Our target is a sigma-70 family RNA polymerase sigma factor from Lachnospiraceae, possibly just one domain of it: MGNNKEIQRQQYNRTVTMLKQYRDAQFFIQHTTDEESRQRTEAAVQHITAALEEIQRRRQQAEREEEYTALHMYYMQGYTYEQIEKELNTGKDTPRRWITAAVKELAVMVYGIE

We start from a helical minibinder of 86 residues: MAAIPPEELDELWEEFGRNLFELFFQLASSAGEEEVEELMEDPDFRRAIRAIRERISPEELPEDRQDVYRRLVEELEEEEEEEEED

Predicted starting complex, target first:
Amino acid sequence: MGNNKEIQRQQYNRTVTMLKQYRDAQFFIQHTTDEESRQRTEAAVQHITAALEEIQRRRQQAEREEEYTALHMYYMQGYTYEQIEKELNTGKDTPRRWITAAVKELAVMVYGIE
Amino acid sequence: MAAIPPEELDELWEEFGRNLFELFFQLASSAGEEEVEELMEDPDFRRAIRAIRERISPEELPEDRQDVYRRLVEELEEEEEEEEED
């Protein structure tokens, strides 16, 4: 019937796009003189920020905060997977798996549909 | 603080790319060469220009904006060359 894997893939890709734009949106908020555009951009950033804080909270409660740290290093600080592996002293491909799982969870929070 | 409907959220993020370029057009149009160089010291400013370069080609812009676009990218590329030498 429907293709749930395709819907999940689209939501995942949209979430990745949002994460890549998150820092640029923060820069825009700081520098724009257009108050209406600032408020709309702030609303979008706050929505994603709330979801990120919930992901962090879940990881902290599970004693797995390093998974959130990897997500933050990759999307907010621009680290490569290899750099994250070294900094967090993980096995090969471990940051990629952690980050992919966190983004899938974030996509559910942002879109509310699997 | 209320949840944003998914379709409204998508609209805001689609609109964001244009808003980001218009901000940079305004900054570069009003700034002197020295002022742009100071802005290029900000890693967030450089990342935003890289994002514009990836999303927008200069030929897609009106002619009066193409020169500003090329100036911004040229300054970015000069800053990137300095980082490689250091």

Nothing here is measured: the structures are computed, and each mutation's effect is inferred from the predicted interface.

The binder's first helix lies across the target's helices. Its Trp13 nestles among target Met18, Gln21, Ala25, Ala44 and Ile48, while its Phe16, Leu20, Leu23 and Phe24 cover the surface around target Phe27 and Phe28. From the binder's third helix, Asp44 and Arg47 form salt bridges with target Arg23 and Asp24, respectively. This design is our baseline, and any variant that improves on the baseline replaces it. Mutations always refer to the binder.

What does Leu9Met/Ala48Lys do to binding? It is predicted to impair it. Binder Leu9 rests against target Met18, Ala44 and His47, and binder Ala48 grazes target Asp24 and Phe27. The variant cannot be placed reliably, so we can only suspect that flexible methionine fits less snugly or that lysine crowds the interface.

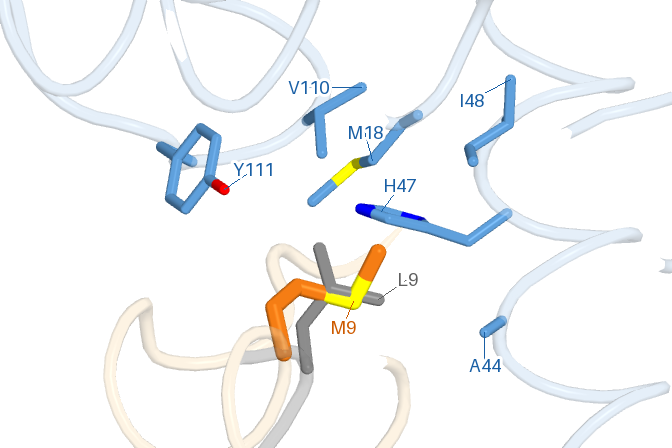
Leu9Met, with the old side chain gray, the new one orange, and target residues including Met18, Ala44 and His47 blue. Here and below, any dashes link polar atoms that lie close in one sampled model; only those that persist from model to model count as bonds in the text.

Will Glu15Gln/Leu20Met let the binder engage the target more strongly? No, less strongly, the prediction says. Binder Glu15 only brushes target Arg40, whereas binder Leu20 sits against target Asp24 and Phe28. That makes the leucine the likelier loss, although no dependable structure emerges to confirm it.

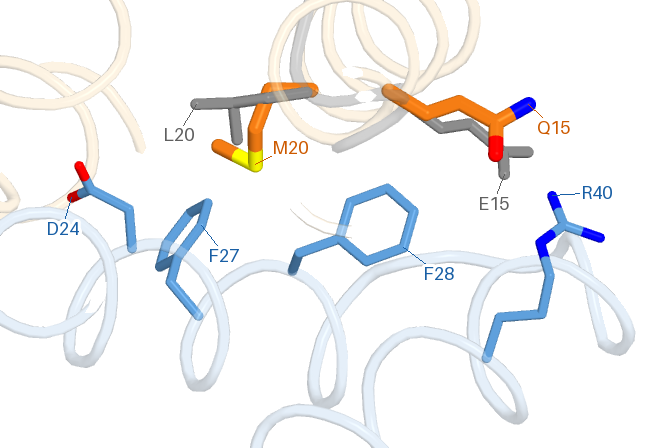
Leu20Met and Glu15Gln beside target Asp24, Phe27, Phe28 and Arg40.

Can you tell whether Phe16Tyr/Leu23Lys/Phe24Tyr damages the interface? Yes, predicted binding suffers badly. All three original side chains touch target Phe27 or Phe28, and the variant finds no convincing position. Bringing two hydroxyls and a charge to this greasy patch is probably costly, since polar groups must shed water to be buried.

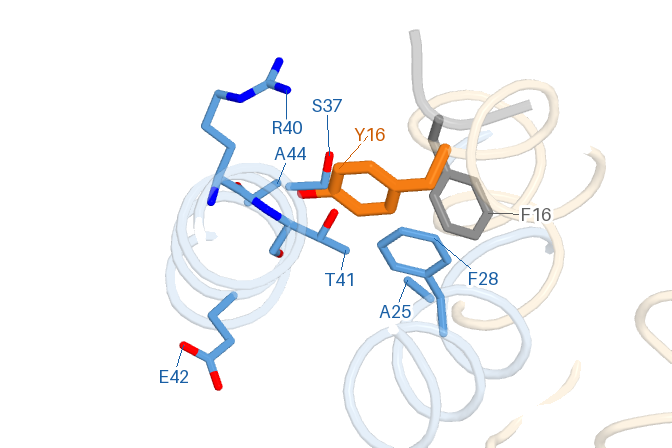
Phe16Tyr overlaid on the earlier pose, near target Ala25, Phe28 and Thr41.

How does Asp10Ala/Glu14Asp affect binding? It enhances predicted binding, and this variant becomes the baseline. Binder Asp10 has a salt bridge to target Arg14 and a hydrogen bond to target Tyr111; alanine simply leans on that arginine. Binder position 14 makes no lasting contact either way. The contacts do not explain the gain, though exposed salt bridges are often worth little in water.

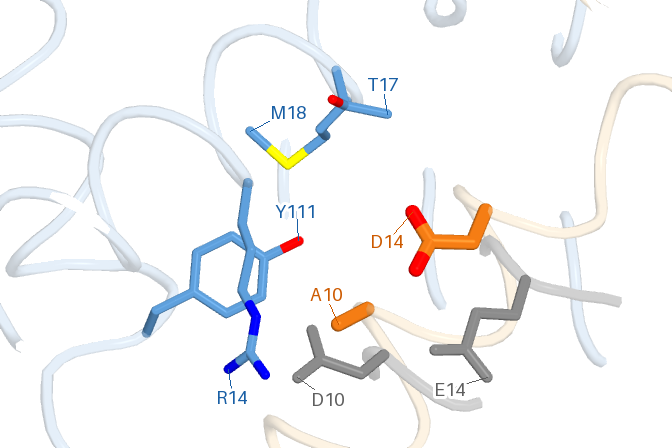
Asp10Ala and Glu14Asp with target Arg14, Thr17, Met18 and Tyr111.

Will Ile4Gly/Leu20Asn give a stronger grip? No, the modelled grip is far weaker, with no reliable placement. Glycine removes the side chain lying on target Ala43 and Ala44, and asparagine puts a polar amide where leucine meets target Asp24 and Phe28. Both plausibly sacrifice hydrophobic packing.

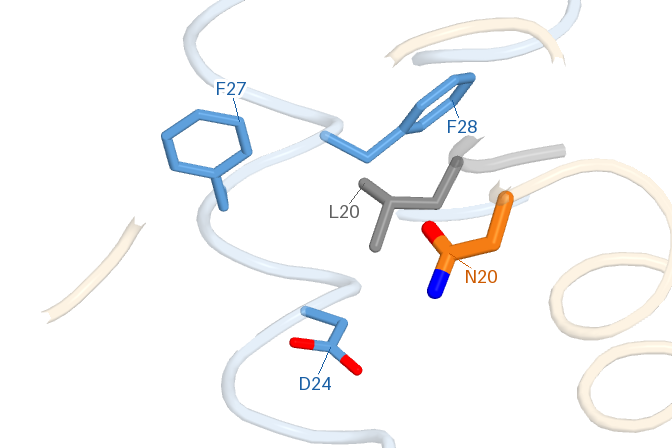
Leu20Asn beside target Asp24, Phe27 and Phe28.

Does Phe16Leu/Arg47Tyr harm the interface? Yes, binding is expected to suffer. Binder Leu16 still reaches target Ala25 and Phe28, but loses the ring's contacts with target Gln21 and Asp24. Binder Tyr47 touches target Asp24 without arginine's salt bridge. Thinner coverage at position 16 may be responsible, but contacts shift elsewhere too.

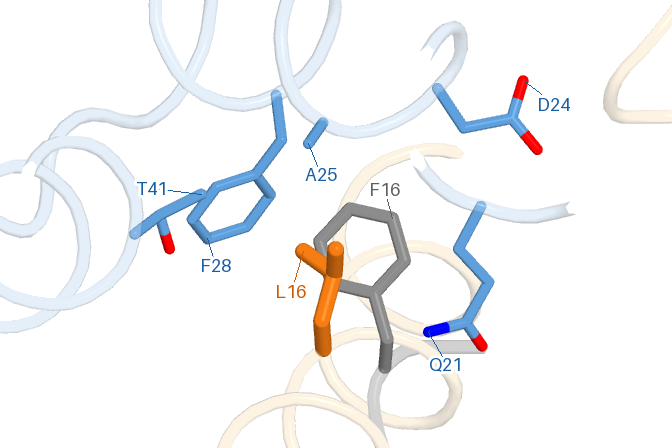
Phe16Leu among target Gln21, Asp24, Ala25 and Phe28.

What happens to binding with Glu8Arg/Asn19Asp/Arg47Ser? It falls sharply in the prediction, leaving the binder's position uncertain. Binder Glu8 has no steady partner, but binder Asn19 lies on target Phe28, where a negative charge may be unwelcome. Serine is also probably too short to replace arginine against target Arg23 and Asp24.

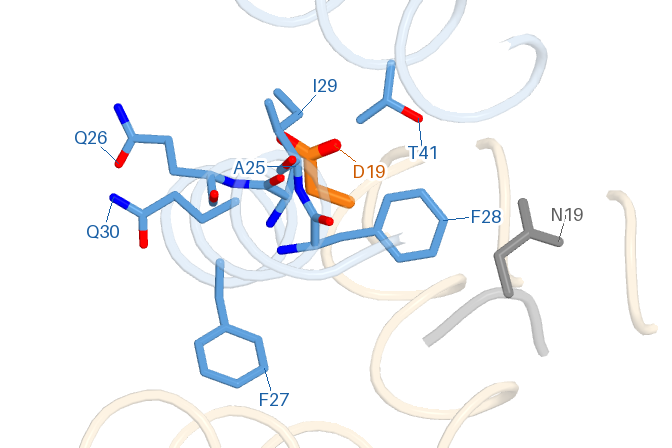
Asn19Asp overlaid on the earlier pose, near target Phe27, Phe28 and Thr41.

Will Pro6Leu/Arg55Asn make the binder hold more tightly? No, it is predicted to hold less tightly. Leucine keeps proline's contact with target Tyr111. Binder Arg55, however, hydrogen-bonds to target Gln21 and pairs with target Asp24, and the shorter asparagine reaches neither. That seems the likelier cause.

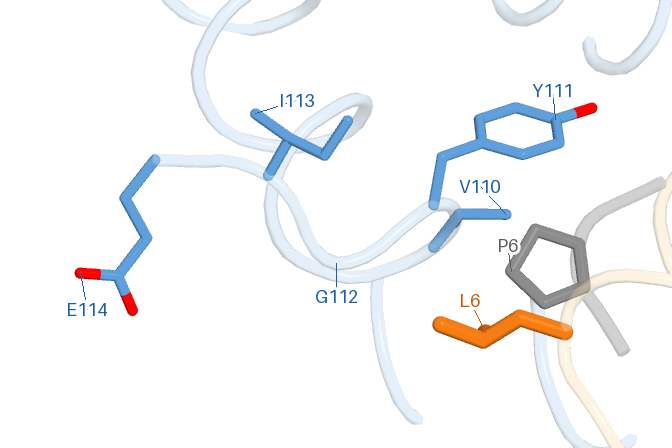
Pro6Leu beside target Val110, Tyr111 and Ile113.

Would you say Leu9Gly/Phe16Tyr damages the interface? Yes, computed binding suffers heavily, and no trustworthy arrangement remains. Glycine strips away leucine's contacts with target Ala44 and Tyr111 and may loosen the helix. Tyrosine adds a hydroxyl near target Ala25 and Phe28. It again accompanies a large loss, but we have not seen it alone.

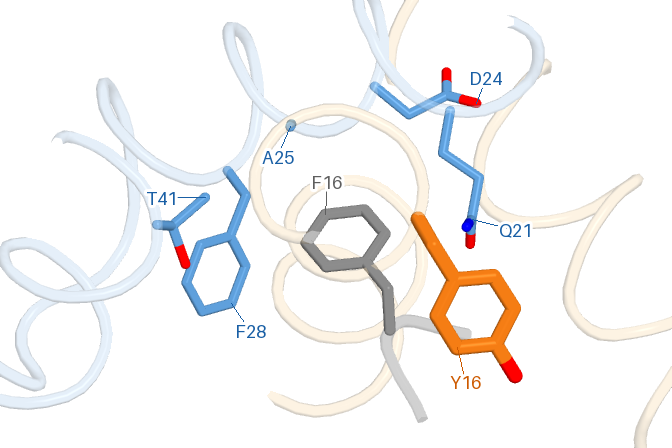
Phe16Tyr overlaid on the earlier pose, among target Gln21, Asp24, Ala25 and Phe28.

What does Pro6Ala/Ala51Val do to binding? It weakens modelled binding. Binder position 6 still touches target Tyr111. Binder Ala51 skims target Asp24, while valine presses on target Gln21. A branched, nonpolar side chain may suit this polar corner poorly, even though it adds a contact.

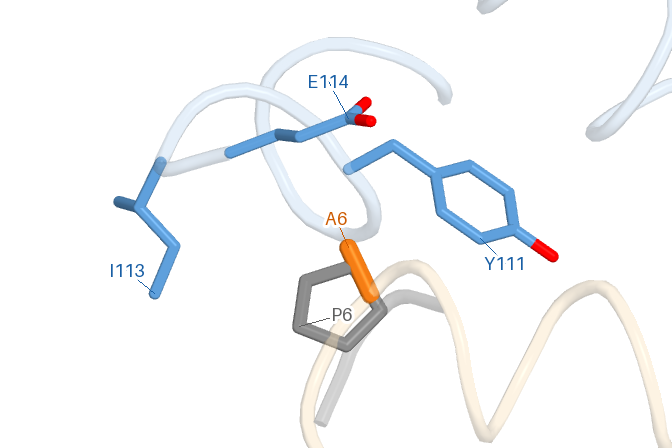
Pro6Ala with target Tyr111, Ile113 and Glu114.

Will Ala10Ile/Asp44His engage the target more strongly? No, far less strongly by prediction, with no settled binding position. Histidine removes the negative charge paired with target Arg23, and isoleucine adds bulk against target Arg14. Either could account for the drop.

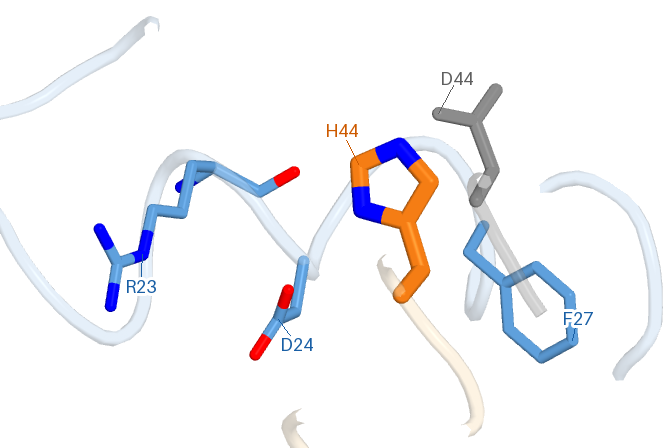
Asp44His beside target Arg23, Asp24 and Phe27.

Can you tell whether Phe45Tyr/Ala51Ser hurts the interface? No, it is expected to benefit binding, and both mutations join the baseline. Tyrosine preserves the ring contact with target Phe27, while serine turns a glancing touch on target Asp24 into a hydrogen bond. A small donor seems well matched to that carboxylate, though we cannot divide the credit.

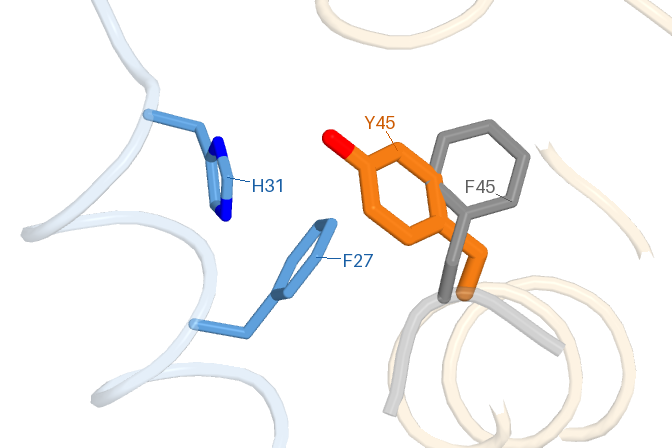
Phe45Tyr with target Phe27 and His31.

How does Ala10Asp/Trp13Val change binding? It impairs computed binding. Aspartate recovers its bonds to target Arg14 and Tyr111. Valine, however, touches only target Thr17 and Met18, giving up tryptophan's reach to target Gln21, Ala25, Ala44 and Ile48. An underfilled pocket is a reasonable explanation, and undoing the earlier alanine may contribute.

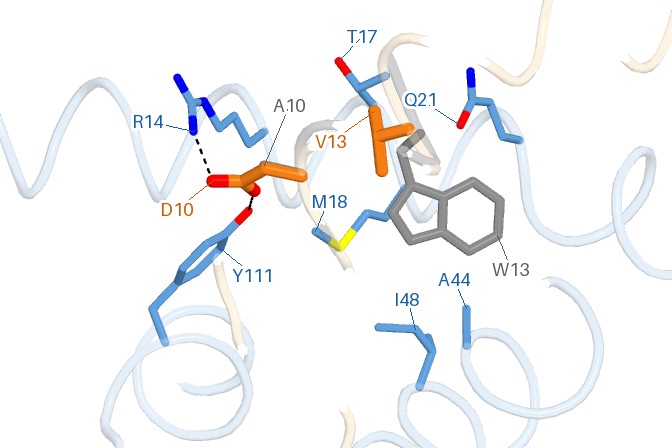
Trp13Val and Ala10Asp among target Arg14, Met18, Gln21, Ile48 and Tyr111.

Will Pro6Leu/Arg47His bind more strongly? No, it is predicted to bind about as strongly, so the baseline stays. Leucine again keeps the contact with target Tyr111. Histidine still lies against target Arg23 and trades the salt bridge to target Asp24 for a hydrogen bond. Relief of repulsion between the two arginines may offset that trade.

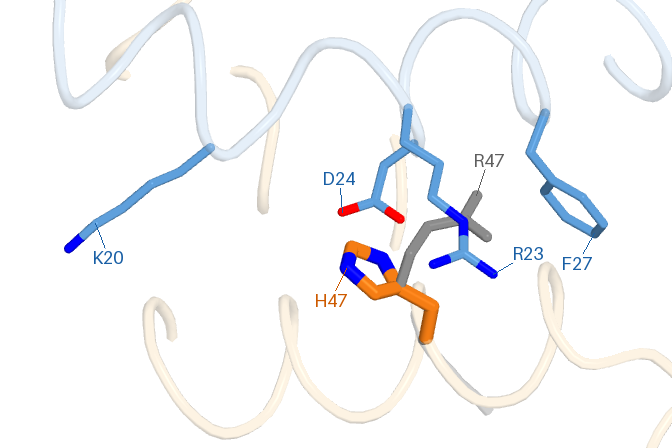
Arg47His near target Lys20, Arg23, Asp24 and Phe27.

Does Ala2Asn/Asn19Thr/Glu38Ala damage the interface? No, modelled binding improves, and we carry all three forward. Binder positions 2 and 38 have no regular target partner before or after. Threonine keeps asparagine's contact with target Phe28, and binder Phe16 gains one with target Thr41. Threonine's methyl group may suit the aromatic surface, but its effect is not isolated.

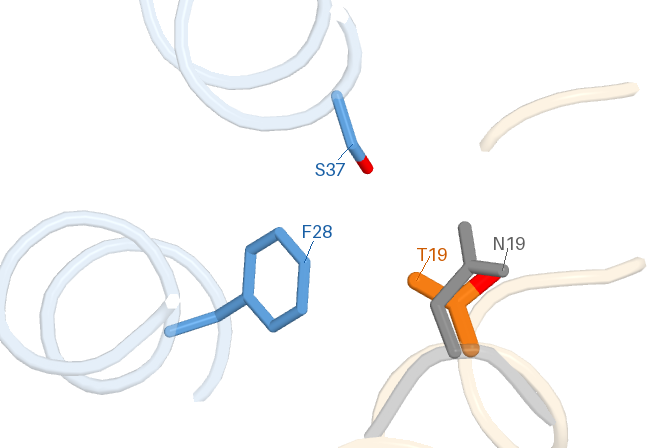
Asn19Thr beside target Phe28 and Ser37.

What does Ala10Gly/Asp14Tyr/Leu23Gly do to binding? It greatly impairs predicted binding, and the complex loses any definite arrangement. The glycines remove side chains touching target Arg14, Phe27, Phe28 and His31, and probably destabilize the first helix. Tyrosine's role, at a position that only brushes target Thr17, is unclear.

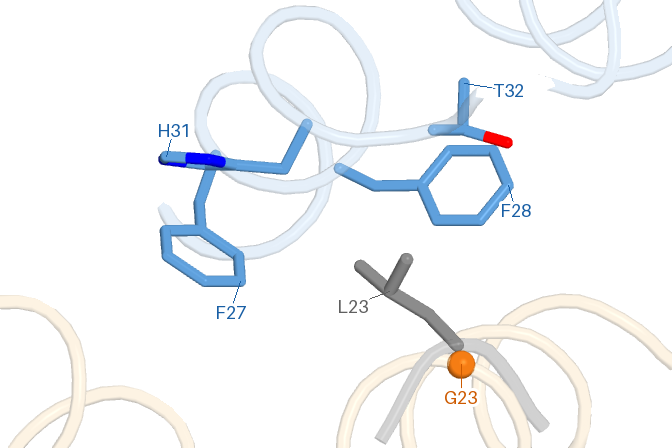
Leu23Gly overlaid on the earlier pose, near target Phe27, Phe28 and His31.

The best design therefore carries Ala2Asn/Asp10Ala/Glu14Asp/Asn19Thr/Glu38Ala/Phe45Tyr/Ala51Ser. Its interface is confidently modelled, and its predicted binding is far better than at the start.

Its sequence is: MNAIPPEELAELWDEFGRTLFELFFQLASSAGEEEVEALMEDPDYRRAIRSIRERISPEELPEDRQDVYRRLVEELEEEEEEEEED

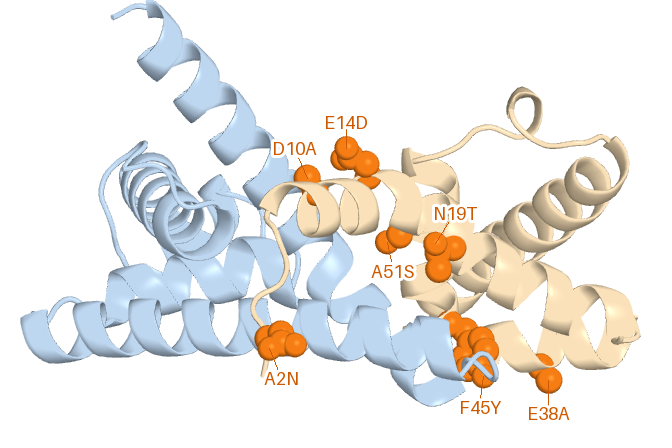
The final complex, with the target pale blue, the binder pale orange, and side chains that differ from the start as orange spheres.

So what does this target want? The predictions favor a hydrophobic face on the binder's first helix: Leu9 and Trp13 around target Ala44, then Phe16, Leu20 and Leu23 over the target's Phe27 and Phe28 patch. At its edges they favor alanine at binder position 10 and an uncharged threonine at 19. On the binder's third helix they favor polar partners: Asp44 for target Arg23, Ser51 for target Asp24, and Arg55 for target Gln21. Binder Tyr45 lies on target Phe27 and, in the final structure, hydrogen-bonds to target His31, while binder position 47 appears to accept arginine or histidine.

Because every variant combines mutations, these preferences remain inferences. Taken together, the predictions argue against glycine at packing positions, smaller replacements for binder Trp13 and Phe16, new charges on the aromatic patch, and giving up the polar links of binder Asp44 and Arg55.